Minibinder substitutions against a Peptostreptococcus HD domain protein

The starting design was a 64-residue minibinder with two helices joined by a loop, set against an HD domain protein from Peptostreptococcus. All structures, and every gain, loss or tie described here, were estimated by computation rather than measured.

Target sequence, possibly a single domain: MSMEKGTYFSKEYCPTKAECFDILRVYGTPIHVQGHCNAVGEVGYAIARALKEKGLDINERLVASAGYLHDIARVHKIHEKVGANYLKSIGLEDVSRVISDHTKHKINQEILSLDEEDILCIADRLVIEASFVGPEKRMDYIKSKAIKKYGKESEPLLDKIKDDFIKFVAEIETFIGDEIINIIPDDIRLTS

Starting binder: MSDEERLAQMQKFLPALEQFLKEELAADDGGDDDADDIDDAKFLIASVRRNIRELQRALRRRRQ

This is the structural model for those sequences.
């Protein structure tokens, strides 16, 4: 039992919520980013747990820990790579992998093939700042910025992308038998 | 809008998205707004690519 010094996390270890937020604080992650990470982690956990209850082979603790940590290096342009490298350096290899892969934005829309990275990507597209807002508001936020960048002629394309995602989230909610807003904590729901 | 028109629209727009991402990654100014813009561009590119693949598959099936 003299292994305390130099002990690293095991590669499969999924830190608790408290451990994740300690990691963010030690790293120096800004407080508003920590709020965003909280919301994404909670939404991801709720979806992952509900999918697991319906029979998918999902590690909901991995989704949660990756969600709480996914924006650890947010101030960098390639924040997912910088953050994933840091988390790997402290032994969190499975968490590092999920964070690195979620920014590929695979946009997998086949429920029975969803994995932890897919669920994290979906959760990130249901949150603005520290609140769950649902797919419509989230896509409208992206759409409004994209029209400014690419012009009004992009609107039909952006509407198709928005409609696809809204439909897929509705399919997830039908599959799990509940609305996502009903299975997440009250403190991350959008308030007036 | 027909599938053919939508495919053409998606194919026309993809280079603009890819060019924006390239320019943002090359720029040497950091911050939360840059990370959000890069994430949005990656999401839109992936979505457009998926739509192109689905439309091409659908049109191929109709020509059978």
């Amino acid at each position: 039992m003299s292994m305390e010094k130099g002990t690293y996390f095991s590669k499969e270890y999924c830190p608790t919520k408290a451990e994740c937020f300690d990691i963010l604080r030690v790293y120096g992650t800004p407080i508003h980013v920590q709020g965003h990470c909280n919301a994404v982690g909670e939404v991801g956990y709720a979806i992952a747990r509900a999918l697991k209850e319906k029979g998918l082979d999902i590690n909901e603790r991995l989704v949660a820990s990756a969600g709480y940590l996914h924006d650890i290096a947010r101030v960098h342009k390639i924040h997912e790579k910088v953050g994933a490298n840091y988390l790997k350096s402290i032994g969190l290899e499975d968490v590092s992998r999920v964070i690195s892969d979620h920014t590929k934005h695979k946009i997998n829309q086949e429920i029975l093939s969803l994995d932890e990275e897919d669920i994290l990507c979906i959760a990130d597209r249901l949150v603005i700042e520290a609140s769950f807002v649902g797919p419509e508001k989230r896509m409208d936020y992206i759409k409004s910025k994209a029209i400014k960048k690419y012009g009004k002629e992009s609107e039909p394309l952006l509407d198709k992308i928005k409609d696809d995602f809204i439909k897929f989230v509705a399919e997830i909610e039908t599959f799990i038998g509940d609305e996502i807003i009903n299975i997440i904590p009250d403190d991350i729901r959008l308030t007036s | 809008m027909s599938d053919e028109e939508r495919l053409a629209q998606m194919q026309k727009f993809l280079p603009a998205l890819e060019q924006f991402l390239k320019e943002e990654l090359a720029a040497d100014d950091g911050g939360d707004d840059d990370a959000d813009d890069i994430d949005d561009a990656k999401f839109l590119i992936a979505s457009v690519r998926r739509n192109i693949r689905e439309l091409q598959r659908a049109l191929r099936r109709r020509r059978q």

The binder's first helix lay along target Lys149, Tyr150, Leu157 and Lys160, and its loop reached target Lys77. Its second helix began with an acidic stretch facing target Arg74, Lys145 and Lys149, then placed Phe43 among target Ile107, Arg125, Met139, Ile142 and Ile161. Each variant was built on the best design so far, called the working design, and compared with it. Substitutions always refer to the binder.

1. The variant p.Phe13Val + p.Glu24Trp + p.Ala27Glu + p.Phe43Arg came out far behind in the prediction. Phe13 had rested on target Tyr150 and Leu157, Glu24 and Ala27 had formed backbone hydrogen bonds with target Lys77, and Phe43 had filled a largely hydrophobic pocket. The variant could not be placed reliably, so its contacts were unknown. Putting a positive charge in that pocket, beside target Arg125, may have been costly.

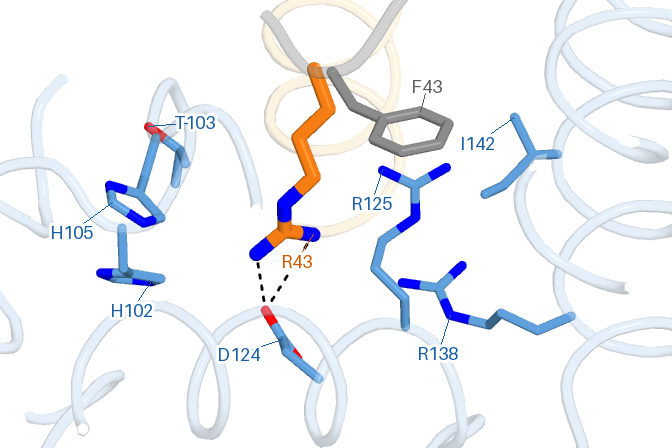
The p.Phe43Arg substitution near target His105, Arg125 and Ile142, with the old side chain gray, the new one orange and target residues blue. Each close-up shows one of several predicted models, with close polar atoms joined by dashes; a bond that most other predictions lack is treated as absent in the text.

2. With p.Met10Gly + p.Phe13Arg + p.Phe20Leu + p.Leu25His, the design fell far behind. Gly10 gave up methionine's packing on target Leu157 and Lys160. Arg13 paired with target Glu153 but left Tyr150, Leu20 lost target Lys149, and His25 made no lasting contact. New salt bridges apparently did not compensate for the thinner packing along the first helix.

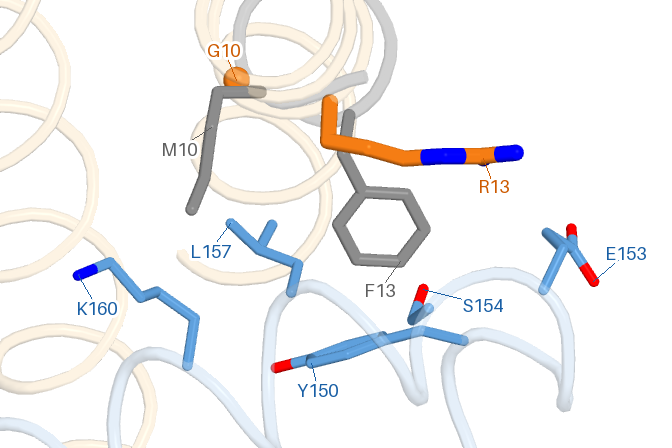
The p.Phe13Arg and p.Met10Gly substitutions beside target Tyr150, Glu153, Leu157 and Lys160.

3. The combination p.Ala35Ile + p.Asp40Ile + p.Lys42Asn + p.Ala46Val came out ahead in the prediction and became the working design. On the second helix, Ile35 packed against target Arg74 and Lys77, which alanine had hardly engaged. Ile40 kept target Ile142 and replaced a salt bridge to Lys145 with packing. Asn42 traded a salt bridge to target Glu80 for contact with Lys104, and Val46 moved from target His105 to Lys104 and Lys106. The long carbon stems of lysine and arginine can support nonpolar side chains, which may explain the collective gain.

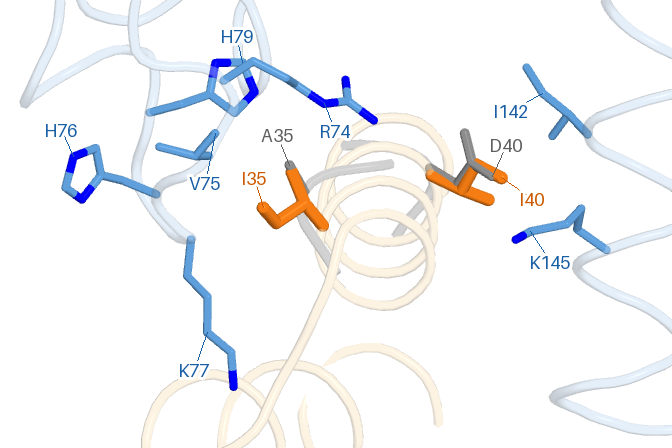
The p.Ala35Ile and p.Asp40Ile substitutions with target Arg74, Lys77, Ile142 and Lys145.

4. The prediction put p.Phe13Val + p.Phe20Leu + p.Glu24Arg + p.Asp33Asn far behind. Val13 retained only target Leu157, losing Tyr150 and Ser154, while Leu20 again lost Lys149. Arg24 and Asn33 gave up salt bridges to target Lys77 and Lys145, respectively. Both reduced packing and the loss of acids facing a basic surface could have contributed.

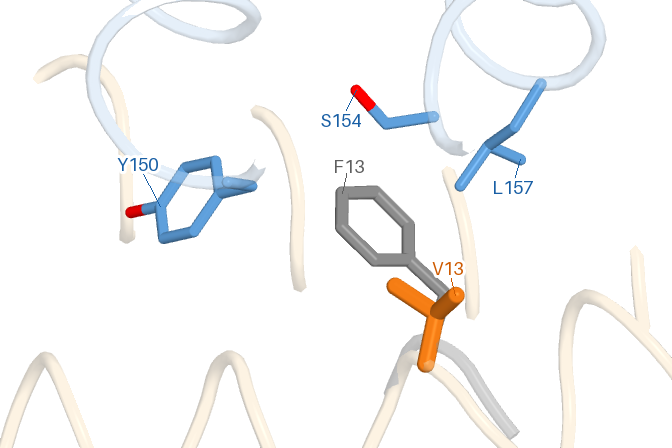
The p.Phe13Val substitution facing target Tyr150, Ser154 and Leu157.

5. The variant p.Asp37Ile + p.Ile38Leu + p.Ile40Thr + p.Asn51Val finished far behind. Ile37 packed on target Lys149 in place of salt bridges to Lys145 and Lys149, and Leu38 stayed against target Lys77. The smaller, more polar Thr40 only grazed target Ile142 and Lys145, a plausible source of the loss. Val51 touched target Lys160 without asparagine's hydrogen bond.

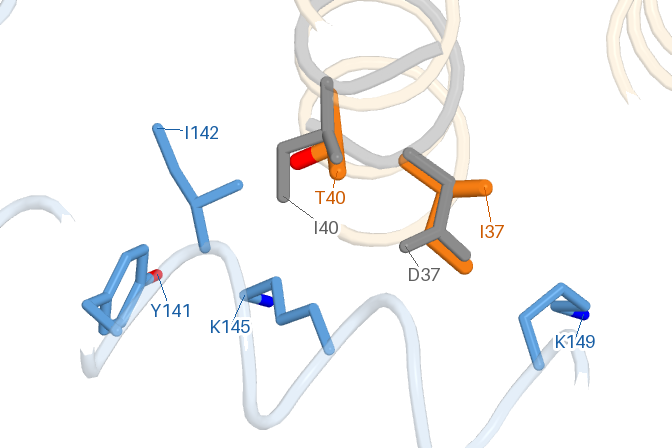
The p.Ile40Thr and p.Asp37Ile substitutions near target Ile142, Lys145 and Lys149.

6. Introducing p.Met10Val + p.Asp32Glu + p.Asp37Tyr + p.Phe43Gln left the design far behind in the prediction. Gln43 kept target Arg125 but lost Met139, Ile142 and Ile161, suggesting that an amide suited this pocket poorly. Val10 lost target Lys160, Glu32 turned from target Arg74 to target His32, and Tyr37 replaced its predecessor's salt bridges with packing.

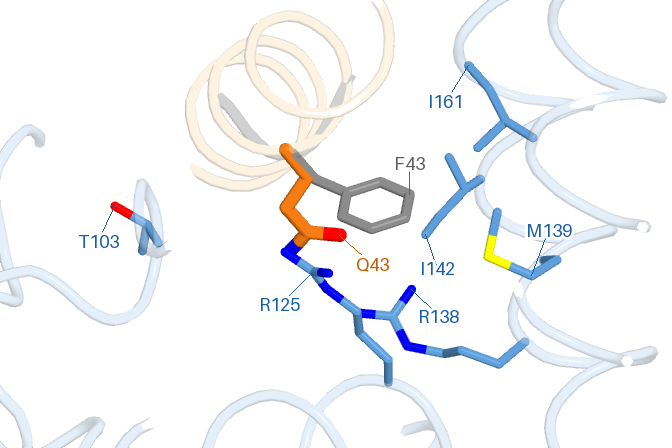
The p.Phe43Gln substitution among target Arg125, Met139, Ile142 and Ile161.

7. For p.Asp29Glu + p.Asp36His + p.Asp37Glu + p.Ala41Leu, the prediction placed the variant far behind. Asp36 had hydrogen-bonded to target Tyr141 and paired with Lys145, whereas His36 only hydrogen-bonded to Arg74. Glu37 kept the bridge to target Lys149 but not Lys145, and Glu29 lost the loop's backbone bond to target Lys77. Leu41 and Glu37 both reached target Tyr150, but this seemingly did not offset the disturbed polar network.

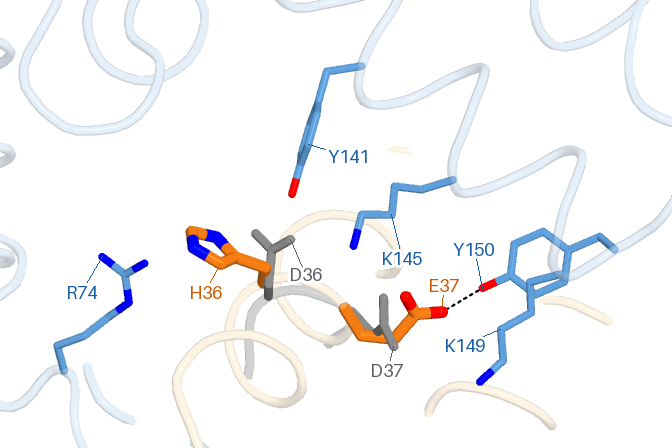
The p.Asp36His and p.Asp37Glu substitutions with target Arg74, Tyr141, Lys145, Lys149 and Tyr150.

8. The set p.Gln9Met + p.Asp33Glu + p.Asp36Glu + p.Asn42His came out about level and was not carried forward. Glu33 preserved the salt bridge to target Lys145, while Glu36 stayed against Tyr141 and switched its pairing to Arg74 and Arg138. Keeping both charges probably made these exchanges tolerable. Met9 added packing on target Pro156 and Leu157, and His42 on Thr103, but binder Arg6 and Met10 lost target Lys160.

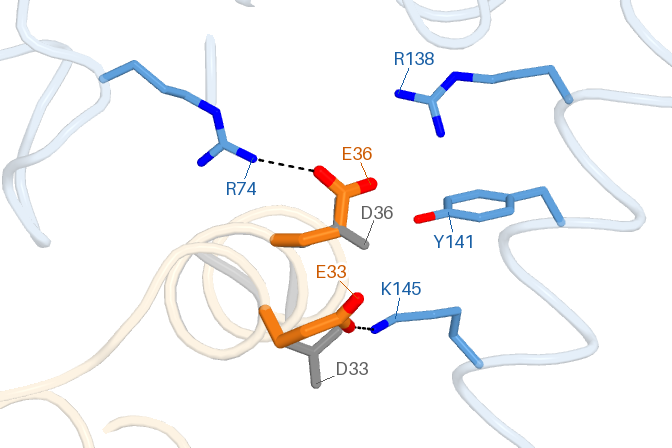
The p.Asp36Glu and p.Asp33Glu substitutions near target Arg74, Arg138, Tyr141 and Lys145.

9. The variant p.Met1Leu + p.Leu25Val + p.Ala27Trp + p.Ile38Tyr came out behind in the prediction. Tyr38 left target Lys77 for a broader patch, with hydrogen bonds to Glu80 and Lys104. Trp27 packed on Lys77, but the backbone bonds to that lysine from binder positions 24, 27 and 29 disappeared. The bulky rings may have displaced the loop. Leu1 and Val25 held no lasting contacts.

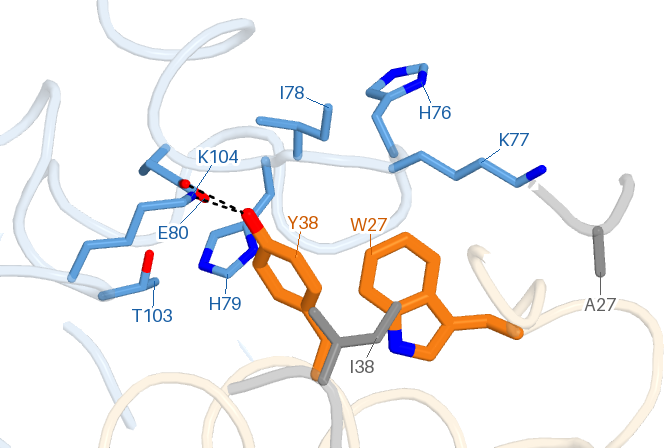
The p.Ile38Tyr and p.Ala27Trp substitutions around target Lys77, His79, Glu80 and Lys104.

10. With p.Arg6Phe + p.Met10His + p.Phe20Ala + p.Glu24Met, the design came out ahead in the prediction and became the new working design. Arg6 had touched only target Lys160, whereas Phe6 also covered Pro156 and Leu157, a nonpolar patch suited to a ring. His10 kept target Leu157 and Ala20 kept Tyr150. Met24 lost the salt bridge to target Lys77 but retained the backbone bond, and took over packing on Lys149 from Phe20. Binder Glu54 also gained a bridge to target Lys160. No one substitution could be credited.

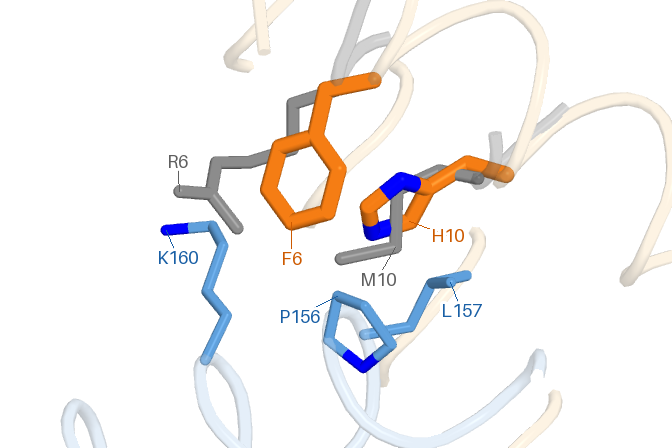
The p.Arg6Phe and p.Met10His substitutions against target Pro156, Leu157 and Lys160.

11. The combination p.Phe6Ile + p.Ala20Gln + p.Phe43Gln + p.Asn51Met dropped far behind. Ile6 lost the patch around target Pro156, and Gln43 again kept only target Arg125. Gln20 and Met51 maintained contact with target Tyr150 and Lys160, respectively, so the changes at positions 6 and 43 were the likelier causes.

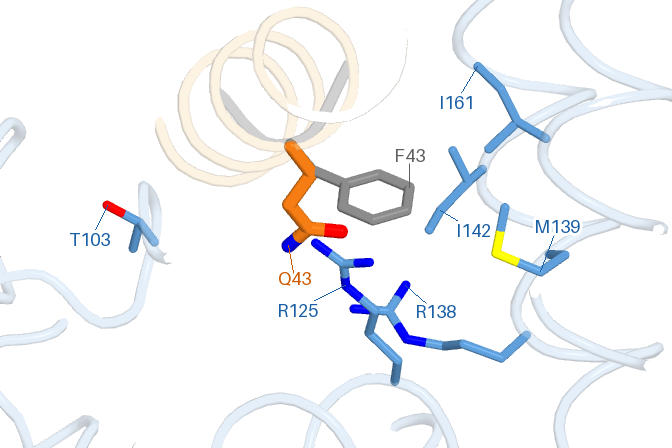
The p.Phe43Gln substitution with target Thr103, Arg125, Met139, Ile142 and Ile161.

12. The prediction had p.Phe6Met + p.His10Ala + p.Asp37Leu + p.Phe43Ala roughly level, and the working design stayed. Met6 covered the same target residues as phenylalanine, Ala10 only brushed target Leu157, and Leu37 replaced a salt bridge with packing on target Lys145 and Lys149. Ala43 largely vacated the pocket, although binder Leu44 regained target Ile142. The earlier losses with Gln43 may therefore have reflected its polarity, or the accompanying substitutions, more than the missing ring.

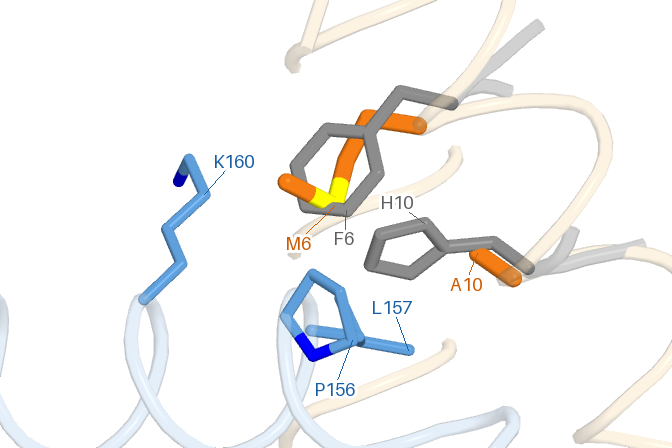
The p.Phe6Met and p.His10Ala substitutions beside target Pro156, Leu157 and Lys160.

13. The variant p.Met1Glu + p.Asp36Ala + p.Ile38Thr + p.Val48Ser came out far behind. Ala36 lost the bridges to target Arg74 and Lys145 and the hydrogen bond to Tyr141. Thr38 no longer packed on target Lys77, and neighboring binder contacts with that lysine fell away. Glu1 lost target Pro156, and Ser48 lost a marginal nonpolar contact. The start of the second helix seemed to have lost much of its support.

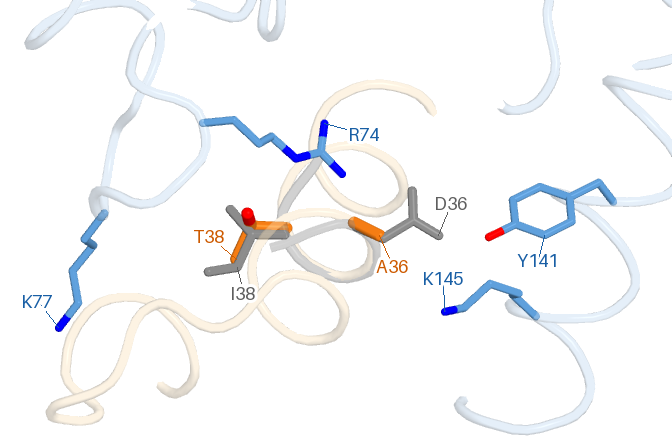
The p.Asp36Ala and p.Ile38Thr substitutions near target Arg74, Lys77, Tyr141 and Lys145.

14. Introducing p.Phe6Tyr + p.Asp32Leu + p.Ile35Tyr + p.Ser47Val put the design behind in the prediction. Leu32 could not keep the salt bridge to target Arg74, and Tyr35 also left that arginine, packing on Val75, His76 and Lys77. Tyr6 lost target Pro156, while Val47 stayed on Ile161. Weaker engagement of Arg74 may have contributed.

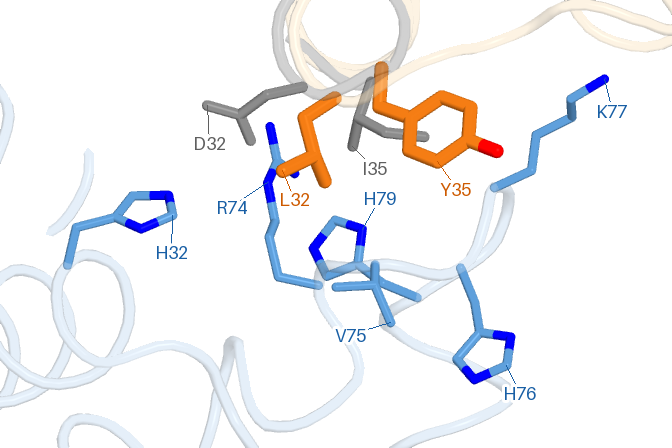
The p.Ile35Tyr and p.Asp32Leu substitutions along target Arg74, Val75, His76 and Lys77.

15. The set p.Leu25Phe + p.Asp36Glu + p.Arg49Lys + p.Leu59Ile finished about even and was not kept. Glu36 again paired with target Arg74 and Arg138, suggesting that either acid served here. Phe25 turned a glancing contact with target Lys77 and Ile78 into packing, without a net gain. Positions 49 and 59 remained off the interface.

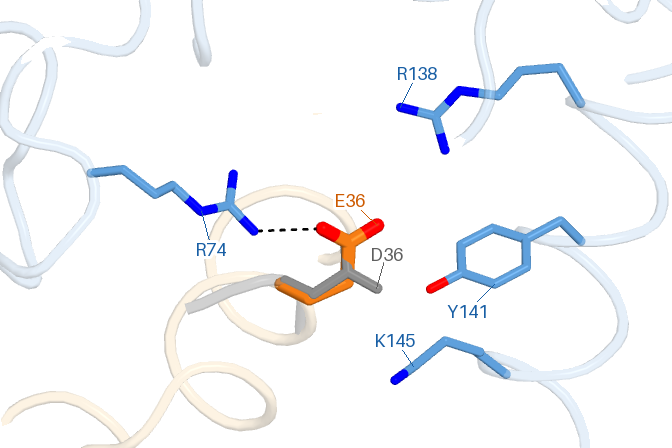
The p.Asp36Glu substitution among target Arg74, Arg138, Tyr141 and Lys145.

16. With p.Leu17Phe + p.Ile40Val + p.Phe43Trp + p.Arg53Glu, the design came out about level and was set aside. Trp43 extended its pocket contacts to target Ile107 and Phe165, Phe17 added Leu157, and Glu53 replaced a like-charge approach to target Lys106 with a salt bridge. Val40 kept target Ile142 but lost Lys145, and binder Phe13 lost target Tyr150. These gains and losses may have cancelled.

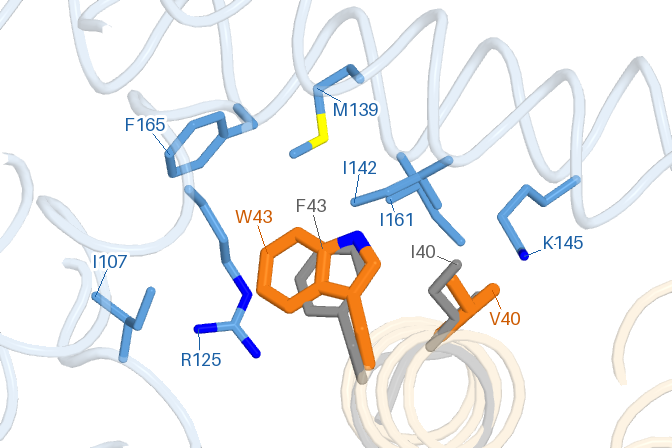
The p.Phe43Trp and p.Ile40Val substitutions with target Ile107, Met139, Ile142, Ile161 and Phe165.

17. The variant p.Ala27Gln + p.Phe43Val + p.Arg50Phe + p.Arg53Lys roughly tied in the prediction and was not adopted. Gln27 preserved the backbone bond to target Lys77, and Val43, like alanine, made little pocket contact. Phe50 kept target Lys106 but lost Gln109 and a hydrogen bond to the Ile107 backbone. Both arginines had sat near the positive Lys106, so relief of that repulsion may have offset the losses.

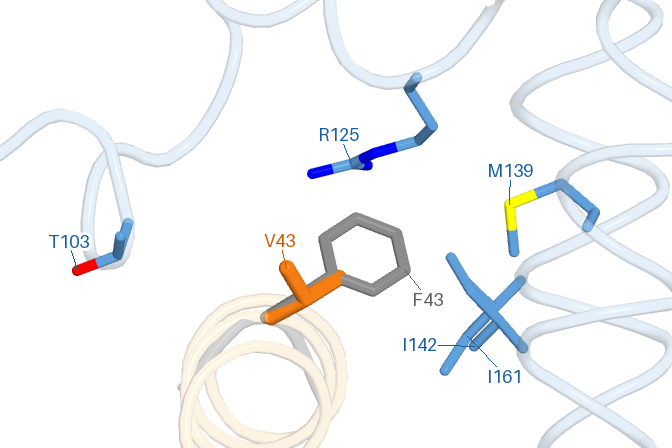
The p.Phe43Val substitution near target Thr103, Arg125, Met139, Ile142 and Ile161.

The best design overall was variant 10, which also carried the substitutions of variant 3. It came out ahead of the starting design, with a confidently modelled interface.

Final binder: MSDEEFLAQHQKFLPALEQALKEMLAADDGGDDDIDDIDIANFLIVSVRRNIRELQRALRRRRQ

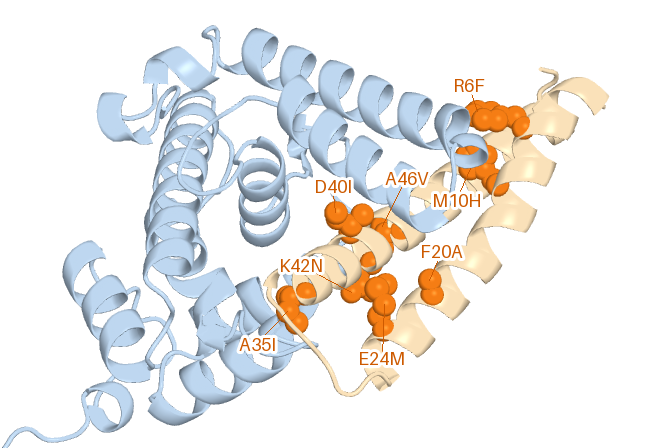
The final complex, with the target pale blue, the binder pale orange and side chains that differ from the start as orange spheres.

Because substitutions came in groups, the preferences at individual positions remained inferences. On the binder's first helix, the predictions favored Phe or Met at position 6 over target Pro156, Leu157 and Lys160, and Phe13 against target Tyr150 and Leu157. Every variant replacing Phe13 fell far behind, whereas alanine sufficed at position 20.

Around the loop and the start of the second helix, they favored backbone hydrogen bonds to target Lys77, Ile35 and Ile38 against that lysine, and acids facing the target's basic residues, particularly Asp32 and either Asp or Glu at 36. Further along, they favored Ile or Val at 40 against target Ile142, and a nonpolar residue at 43, where sizes from Ala to Trp were tolerated.

The changes to avoid, according to the predictions, were Arg or Gln at 43, Thr at 38 or 40, loss of the acid at 36, and bulky rings at 27, 35 or 38. Additional contacts alone did not reliably improve a design.